# Mutations in a minibinder against a NusB/RsmB/TIM44 domain-containing protein

The target is a NusB/RsmB/TIM44 domain-containing protein from Alphaproteobacteria. The site spans helices and neighbouring loops, and mixes aromatic and aliphatic side chains with charged ones.

Target sequence: MKQNEALQNPRVIVVQKLYGHHLNKDSEIIFPKHRYKKFIKDVVNGVIERKELIQDLIDKELKDDINENKTELMIKLMIMAAIYEFMFMHKTPIKVVISEYLKVADFFVQESQKGFLNAILEKASKVSRDEKE

Starting binder, 77 residues: MSRLGRFFSSEDLWAEDMQKLVEKFLSLGTPEEREELLRLAEELESASSKEEFWERFRELDRLFEKIKERTKRERRQ

A model of the two together, with the target as the first chain:
Amino acid sequence: MKQNEALQNPRVIVVQKLYGHHLNKDSEIIFPKHRYKKFIKDVVNGVIERKELIQDLIDKELKDDINENKTELMIKLMIMAAIYEFMFMHKTPIKVVISEYLKVADFFVQESQKGFLNAILEKASKVSRDEKE
Amino acid sequence: MSRLGRFFSSEDLWAEDMQKLVEKFLSLGTPEEREELLRLAEELESASSKEEFWERFRELDRLFEKIKERTKRERRQ
């Protein structure tokens, strides 16, 4: 695995910042100097701002697929970030969003969970955006 | 520079974020929890495979949640 490329991946940073926010909501989020800093800030702040909307979508459309007590936090955070991109960042094709978060998963979850993540992201894309992309 | 910063790279704010989280939970944990936090952080730094890293990270995440939930209940009293 090329760790330098992983550390430069903007969506890895997105998930890292969401994780830190979840565990320490009182702390200010500091964003690194990065070529894609605006993208990182847009997604992180967007997920936080639209958390209720995203959670409502999960509860209504993905309830049978996501178990709040069993699904690992990192997987849920990747799903929430992807849903935000599906709903609000239409320039990125659905297949690209899915493939990018599967690459992010290489840094946070075991290989056995990637099939589960892929299935959820495909379903989420259909309920969040037109599937033509 | 801490040993946590070494594993998570000093060029990456993720290492700083994780260091802040560990420091917060060290201040909240029991003596036994503090020892476990430091052990898991060192094991993350020394992980030699993705599978080892994920297992230690999952243990650390569960410990963070345990401490968070206990602290939350104590405030209700």
């Amino acid at each position: 695995m090329k760790q330098n490329e992983a550390l430069q991946n903007p969506r890895v940073i997105v998930v890292q910042k969401l994780y830190g926010h979840h565990l320490n909501k009182d702390s200010e989020i500091i964003f690194p100097k990065h070529r894609y800093k605006k993208f990182i800030k847009d997604v992180v702040n967007g997920v936080i701002e639209r958390k209720e909307l995203i959670q409502d979508l999960i509860d209504k459309e993905l309830k049978d697929d996501i178990n709040e007590n069993k699904t690992e936090l990192m997987i849920k955070l990747m799903i929430m970030a992807a849903i935000y991109e599906f709903m609000f960042m239409h320039k990125t094709p659905i297949k690209v969003v899915i493939s990018e978060y599967l690459k992010v998963a290489d840094f946070f979850v075991q290989e056995s969970q990637k099939g589960f993540l892929n299935a959820i992201l495909e379903k989420a894309s259909k309920v969040s955006r037109d599937e033509k992309e | 520079m801490s040993r946590l910063g070494r594993f998570f790279s000093s060029e990456d704010l993720w290492a700083e974020d994780m260091q802040k989280l560990v420091e917060k939970f060290l201040s909240l944990g029991t003596p036994e929890e503090r020892e476990e936090l430091l052990r898991l952080a060192e094991e993350l730094e020394s992980a030699s495979s993705k599978e080892e890293f994920w297992e230690r990270f999952r243990e650390l995440d569960r410990l963070f949640e345990k401490i968070k939930e206990r602290t939350k209940r104590e405030r209700r009293q």

Helix 1 of the starting binder lies along target Gln16, Lys17, Tyr19 and Leu23. Helix 3 also meets target Tyr19 and Leu23, and extends to Glu72, Met74 and the stretch from Phe107 to Gln110.

All structures and outcomes here are computed rather than measured, and real binding may differ. Each step applies one mutation to the best design so far, called the reference.

Step 1. Consider Met18 to Val, in helix 1, which is predicted to worsen binding. Met18 only grazes target Tyr19, yet the valine variant cannot be placed reliably on the target. So slight a contact explains little, though valine's branched side chain may suit the helix less well. Met18 stays.

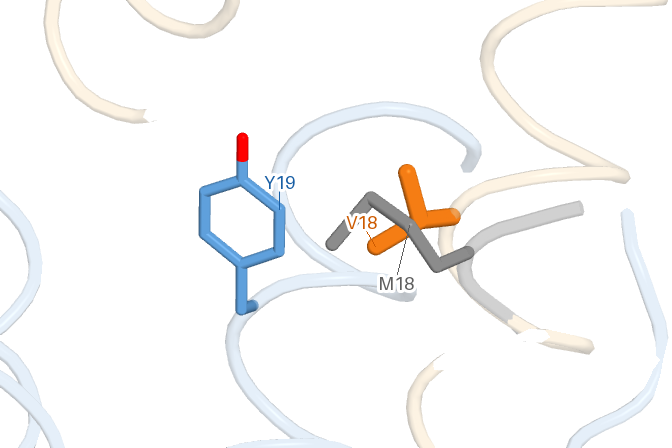
Binder Met18 to Val beside target Tyr19, with the old side chain in gray, the new one in orange and the target residue in blue. The close-ups each come from a single predicted structure, whose polar contacts are dashed; the discussion ignores those that don't recur across predictions.

Step 2. Under Phe64 to His, in helix 3, predicted affinity drops sharply. Phe64 rests against target Leu23, whereas the variant has no dependable binding arrangement. Histidine keeps a ring, but one that is probably too polar for a leucine partner. The reference is unchanged.

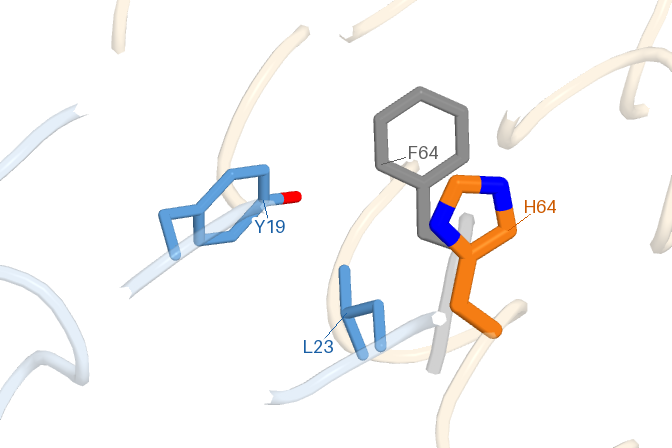
Binder Phe64 to His, with target Tyr19 and Leu23.

Step 3. The Phe57 to Ile variant, modelled with the target, appears to be a much weaker binder. Phe57 reaches from helix 3 to target Tyr19 and Met74, and with isoleucine the complex becomes uncertain. Both residues are hydrophobic, so the size and flat face of the ring may be what matters. Phe57 is retained.

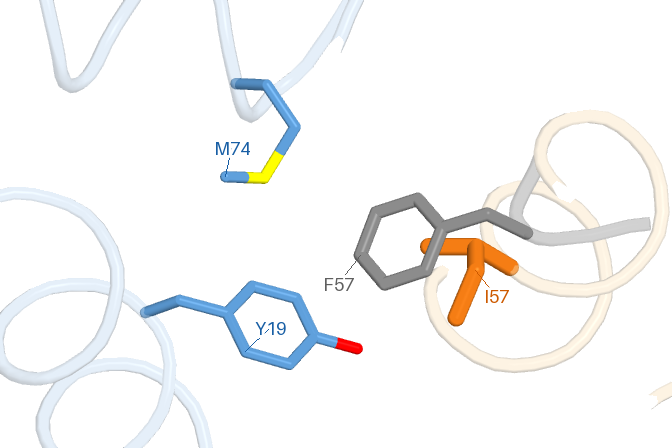
Binder Phe57 to Ile, with target Tyr19 and Met74.

Step 4. The binder bearing Trp14 to Ser is expected to hold the target less well than the reference. Trp14, in helix 1, lies against target Gln16. The variant has no settled placement, perhaps because serine cannot cover the surface that the broad indole ring does. The mutation is dropped.

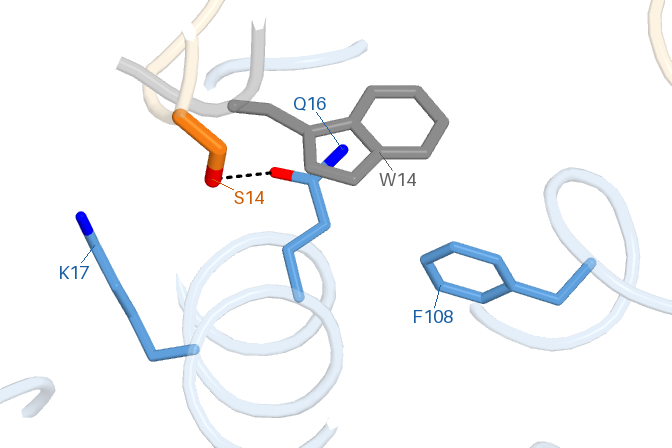
Binder Trp14 to Ser, with target Gln16, Lys17 and Phe108.

Step 5. Consider Asp61 to Pro, which weakens predicted binding. Asp61, in helix 3, touches target Tyr19 and hydrogen bonds to it, while the variant gives no trustworthy complex. Proline cannot make that side-chain bond and is also likely to distort the helix. The reference stands.

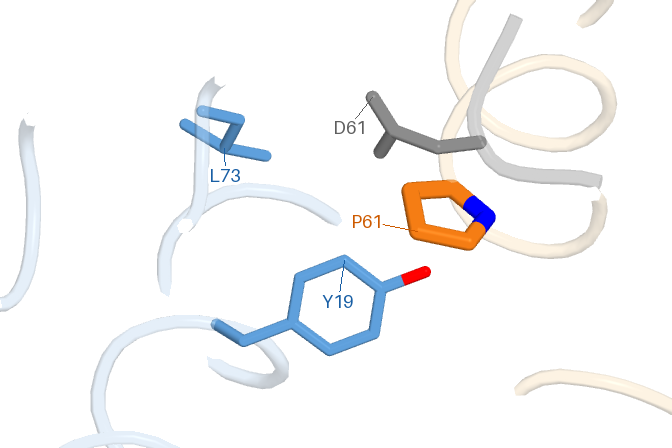
Binder Asp61 to Pro, with target Tyr19 and Leu73.

Step 6. Under Asp61 to Met, computed affinity goes down. The binder's position on the target is again unclear. Methionine is comfortable in helices, so the likelier causes are its bulk or its lack of a good hydrogen-bonding group for target Tyr19. It is not kept.

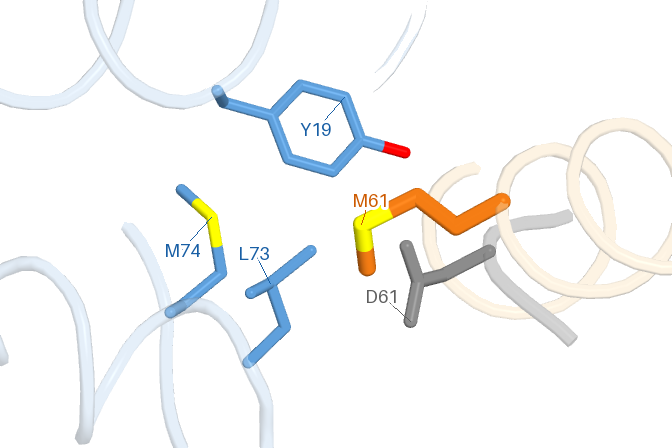
Binder Asp61 to Met, with target Tyr19, Leu73 and Met74.

Step 7. The Trp14 to His variant is modelled as a weaker binder. Tryptophan's contact with target Gln16 gives way to an uncertain interface. Taken with the serine result, this suggests that a smaller, more polar residue is insufficient here even when it is aromatic. Trp14 stays.

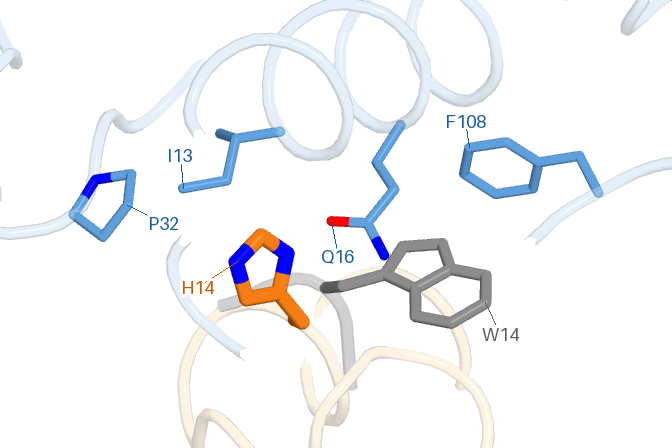
Binder Trp14 to His, with target Ile13, Gln16, Pro32 and Phe108.

Step 8. The binder bearing Phe64 to Asp is predicted to stick less well than the reference. No reliable complex emerges, and a carboxylate is presumably a poor partner for target Leu23. Both polar replacements point to a need for nonpolar surface, though the contacts do not explain why histidine costs more. Phe64 stays.

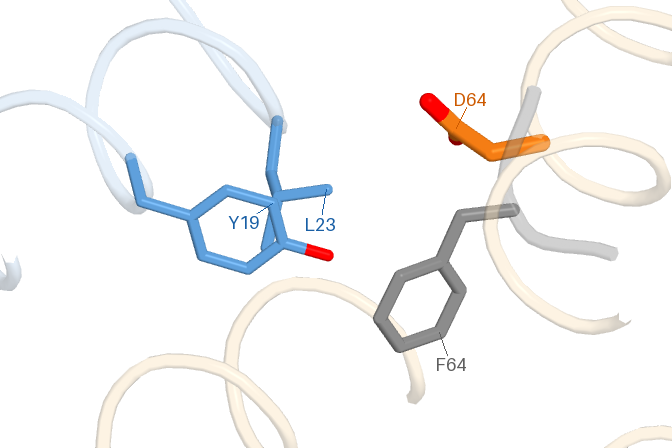
Binder Phe64 to Asp, with target Tyr19 and Leu23.

Step 9. Consider Lys68 to Gly, which is expected to leave binding about the same. Lys68, in helix 3, sits near the similarly charged target Lys25, while glycine makes no lasting contact. The repulsion may be minor, or its relief may be offset by glycine loosening the helix. The reference keeps Lys68.

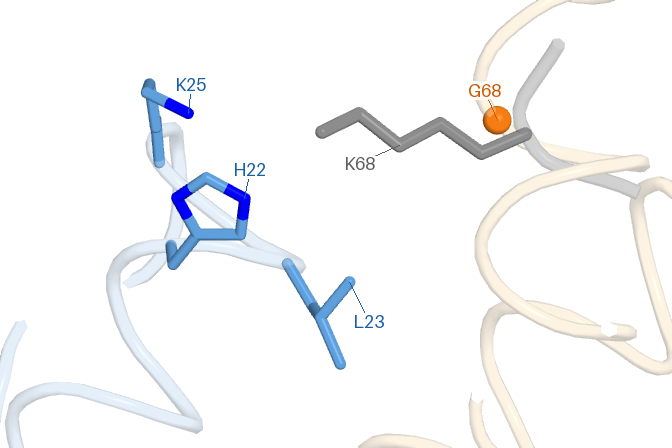
Binder Lys68 to Gly, with target His22, Leu23 and Lys25.

Step 10. Under Leu13 to Ser, predicted affinity rises substantially. At the start of helix 1, leucine leans on target Ile30 and Pro32. Serine instead hydrogen bonds to target Glu5 and Lys17, with a backbone hydrogen bond to Glu5 as well. Binder Asp12 also comes against Glu5, despite their shared charge. A small hydroxyl side chain seems to suit these charged neighbours, which leucine cannot engage in this way. This variant becomes the reference.

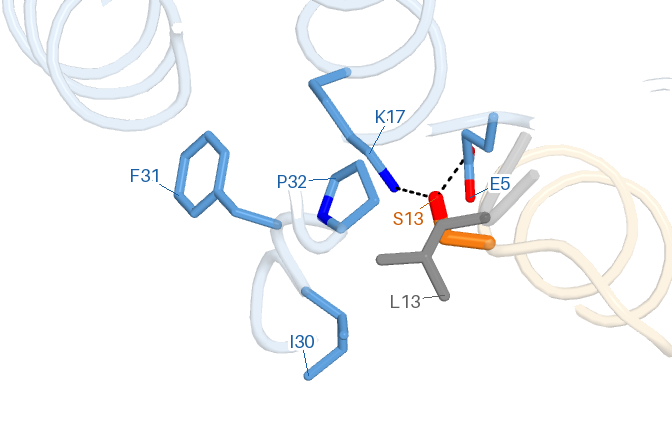
Binder Leu13 to Ser, with target Glu5, Lys17, Ile30, Phe31 and Pro32.

Step 11. The Phe25 to His variant, as modelled, is a far weaker binder. Phe25, in helix 1, sits against target Leu23, which histidine scarcely reaches. The salt bridge from binder Arg58 to target Glu72 also disappears. As at binder position 64, Leu23 appears to prefer a large nonpolar partner. Phe25 is retained.

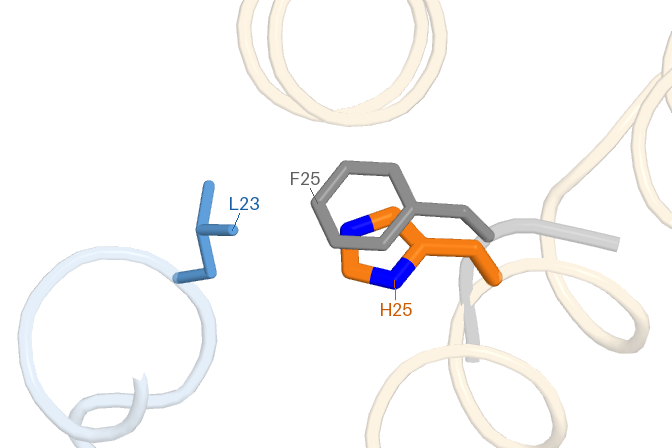
Binder Phe25 to His, with target Leu23.

Step 12. The binder bearing Asp61 to Ser is predicted to grip the target better than the reference. By now Asp61 touches target Leu73 as well as Tyr19. Serine keeps the packing and hydrogen bond with Tyr19 but leaves Leu73. The benefit may come from preserving that bond without holding a charge beside a hydrophobic residue. Ser61 is carried forward with Ser13.

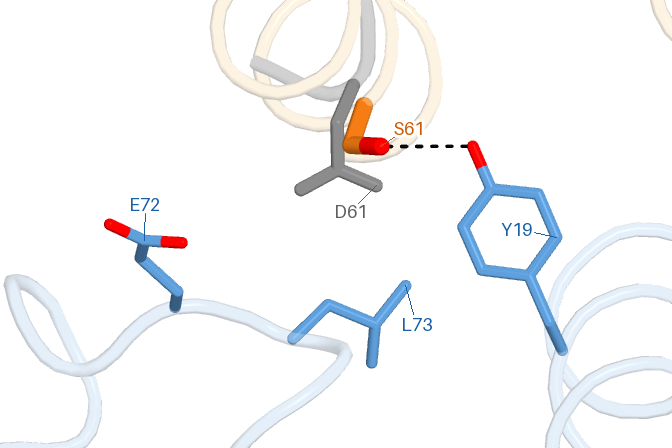
Binder Asp61 to Ser, with target Tyr19, Glu72 and Leu73.

Step 13. Consider Asp12 to Asn, in the loop before helix 1, which worsens computed binding. Asparagine stays against target Glu5 and removes the pairing of negative charges, which would ordinarily help. The contacts do not account for this result. Asp12 stays.

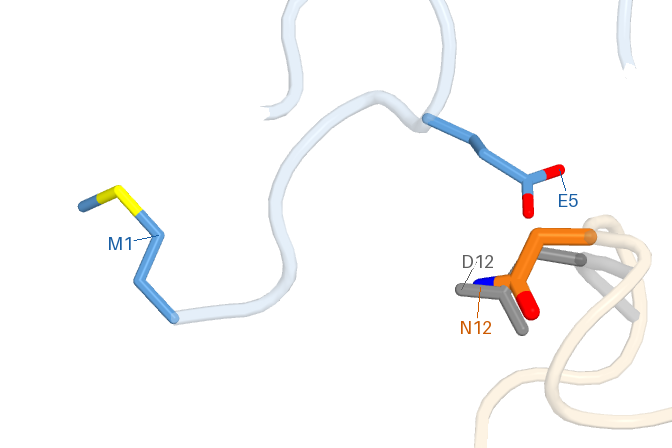
Binder Asp12 to Asn, with target Met1 and Glu5.

Step 14. Under Ser13 to Ala, expected affinity falls steeply. Alanine touches target Pro32 but lacks serine's hydrogen bonds to Glu5 and Lys17. The binder shifts, and its Asp12 and Trp14 also lose contact with Glu5. A new hydrogen bond from binder Lys50 to the backbone of target Asp106 apparently fails to compensate. Since alanine differs only by the missing hydroxyl, that group probably matters beyond small size alone. Ser13 remains.

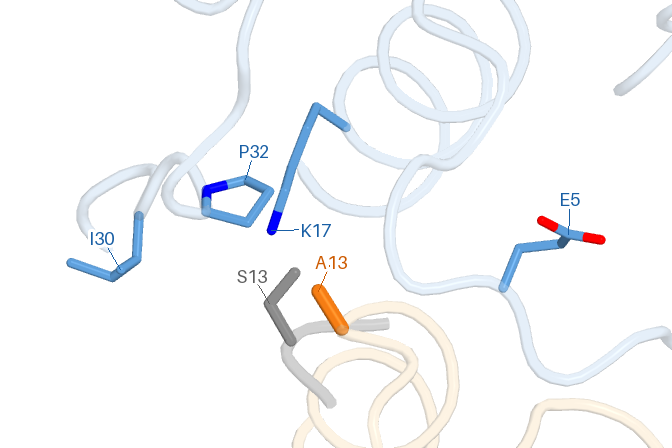
Binder Ser13 to Ala, with target Glu5, Lys17, Ile30 and Pro32.

Step 15. The Ser13 to Arg variant, modelled in the complex, seems a much weaker binder. Arginine could in principle pair with target Glu5, but it lies against Pro32, with the same contacts lost and gained as for alanine. It may be too long to replace serine, and its charge is ill matched to target Lys17. The reference is unchanged.

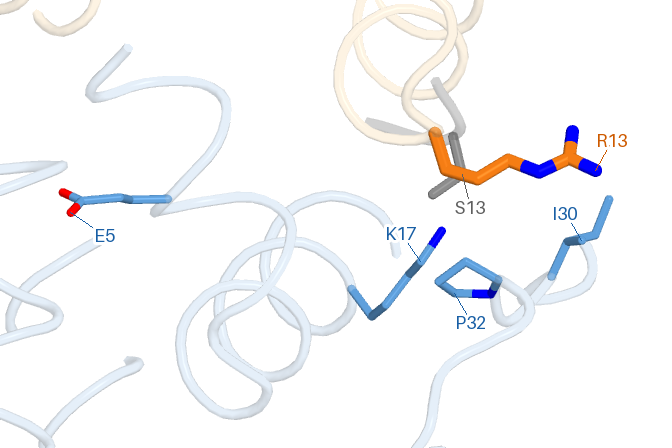
Binder Ser13 to Arg, with target Glu5, Lys17, Ile30 and Pro32.

Step 16. The binder bearing Trp54 to Tyr, in helix 3, is expected to bind more tightly than the reference. Tyrosine preserves the packing against target Phe108, Val109 and Gln110 and adds a hydrogen bond to the backbone of Asp106, a plausible source of the gain. Elsewhere, binder Phe57 reaches target Phe108 and binder Ser13 meets target Pro32. Asp12's packing and Ser13's hydrogen bonds with target Glu5 are lost, so these seem dispensable here. Tyr54 joins the reference.

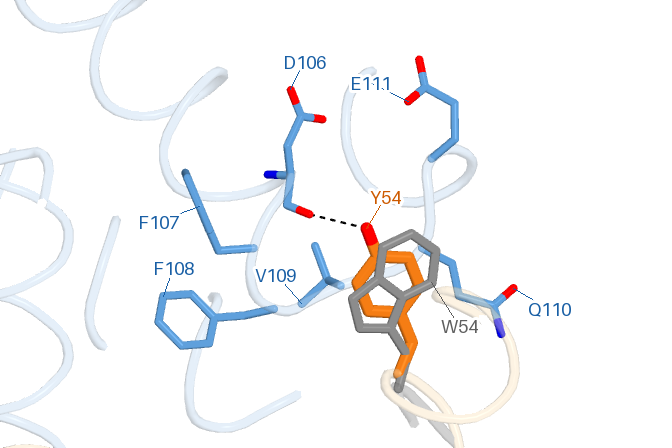
Binder Trp54 to Tyr, with target Asp106 through Glu111.

Step 17. Consider Arg62 to Lys, in helix 3, which makes little difference to predicted binding. Arginine hydrogen bonds to the backbone of target Lys70, whereas lysine finds no consistent partner. Binder Asp12 and Ser13 regain contact with target Glu5, and binder Glu51 forms a backbone hydrogen bond with target Gln110, possibly balancing the loss. Arg62 stays.

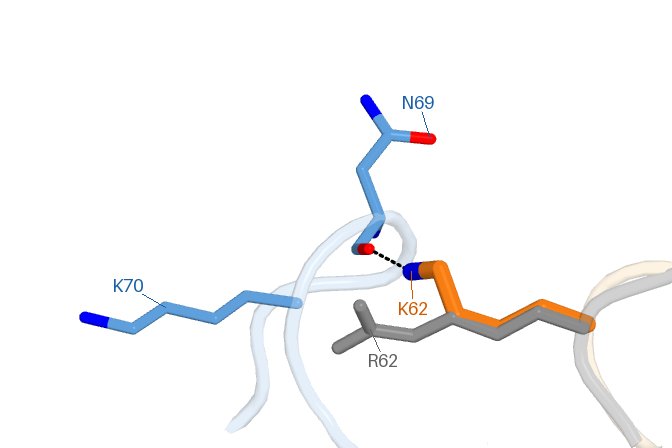
Binder Arg62 to Lys, with target Asn69 and Lys70.

Step 18. Under Glu45 to Asp, computed affinity holds roughly steady. This position is in helix 2, and neither residue makes persistent contact with the target. Shortening the side chain while keeping its charge probably goes unnoticed at the interface. The reference keeps Glu45.

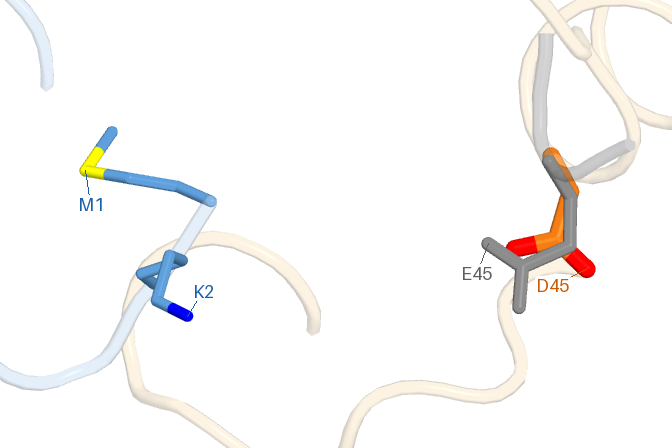
Binder Glu45 to Asp, with target Met1 and Lys2.

Step 19. The Ser61 to Glu variant is modelled as a weaker binder. Glutamate leaves target Tyr19 to lie against Leu73 and hydrogen bond to its backbone. The binder shifts and regains contacts with target Glu5, but its Ser13, Phe57 and Arg62 part from target Pro32, Phe108 and Lys70, respectively. The longer, charged side chain seems a poor fit beside Tyr19. Ser61 stays.

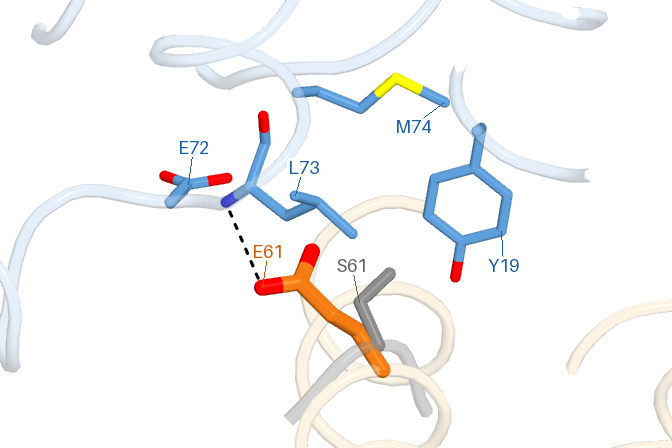
Binder Ser61 to Glu, with target Tyr19, Glu72, Leu73 and Met74.

The best design overall is the reference from step 16, which carries Leu13 to Ser, Asp61 to Ser and Trp54 to Tyr. It is predicted to bind far better than the starting design, and its interface is modelled with confidence.

Final binder sequence: MSRLGRFFSSEDSWAEDMQKLVEKFLSLGTPEEREELLRLAEELESASSKEEFYERFRELSRLFEKIKERTKRERRQ

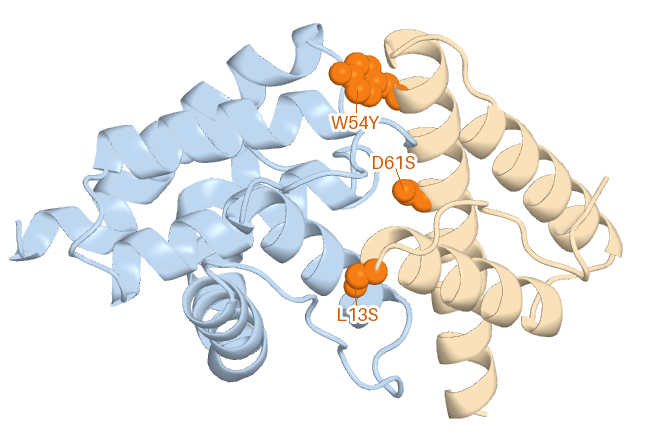
The whole final complex, with the target in pale blue, the binder in pale orange and the side chains that differ from the start as orange spheres.

The predictions favor a binder that covers target Tyr19 and Leu23 with large hydrophobic side chains. Binder Phe25 and Phe64 meet Leu23, Phe57 lies against Tyr19, Met74 and Phe108, and Trp14 and Met18 also rest on Tyr19. Every replacement tried at these binder positions lowers predicted binding. Binder Leu21 shares this patch, while Asp17 forms a salt bridge with target Lys17 and Lys24 hydrogen bonds to target Asn24, though these three are untested.

Around that core, the predictions favor hydroxyl groups with the right reach: serine at binder position 13 for target Lys17, serine at 61 for target Tyr19, and tyrosine at 54 for the backbone of target Asp106. They disfavor smaller or more polar replacements in the hydrophobic patch, leucine, alanine or arginine at 13, and proline or long side chains at 61. Removing a nearby like charge, as tried at binder positions 12 and 68, brings no predicted gain.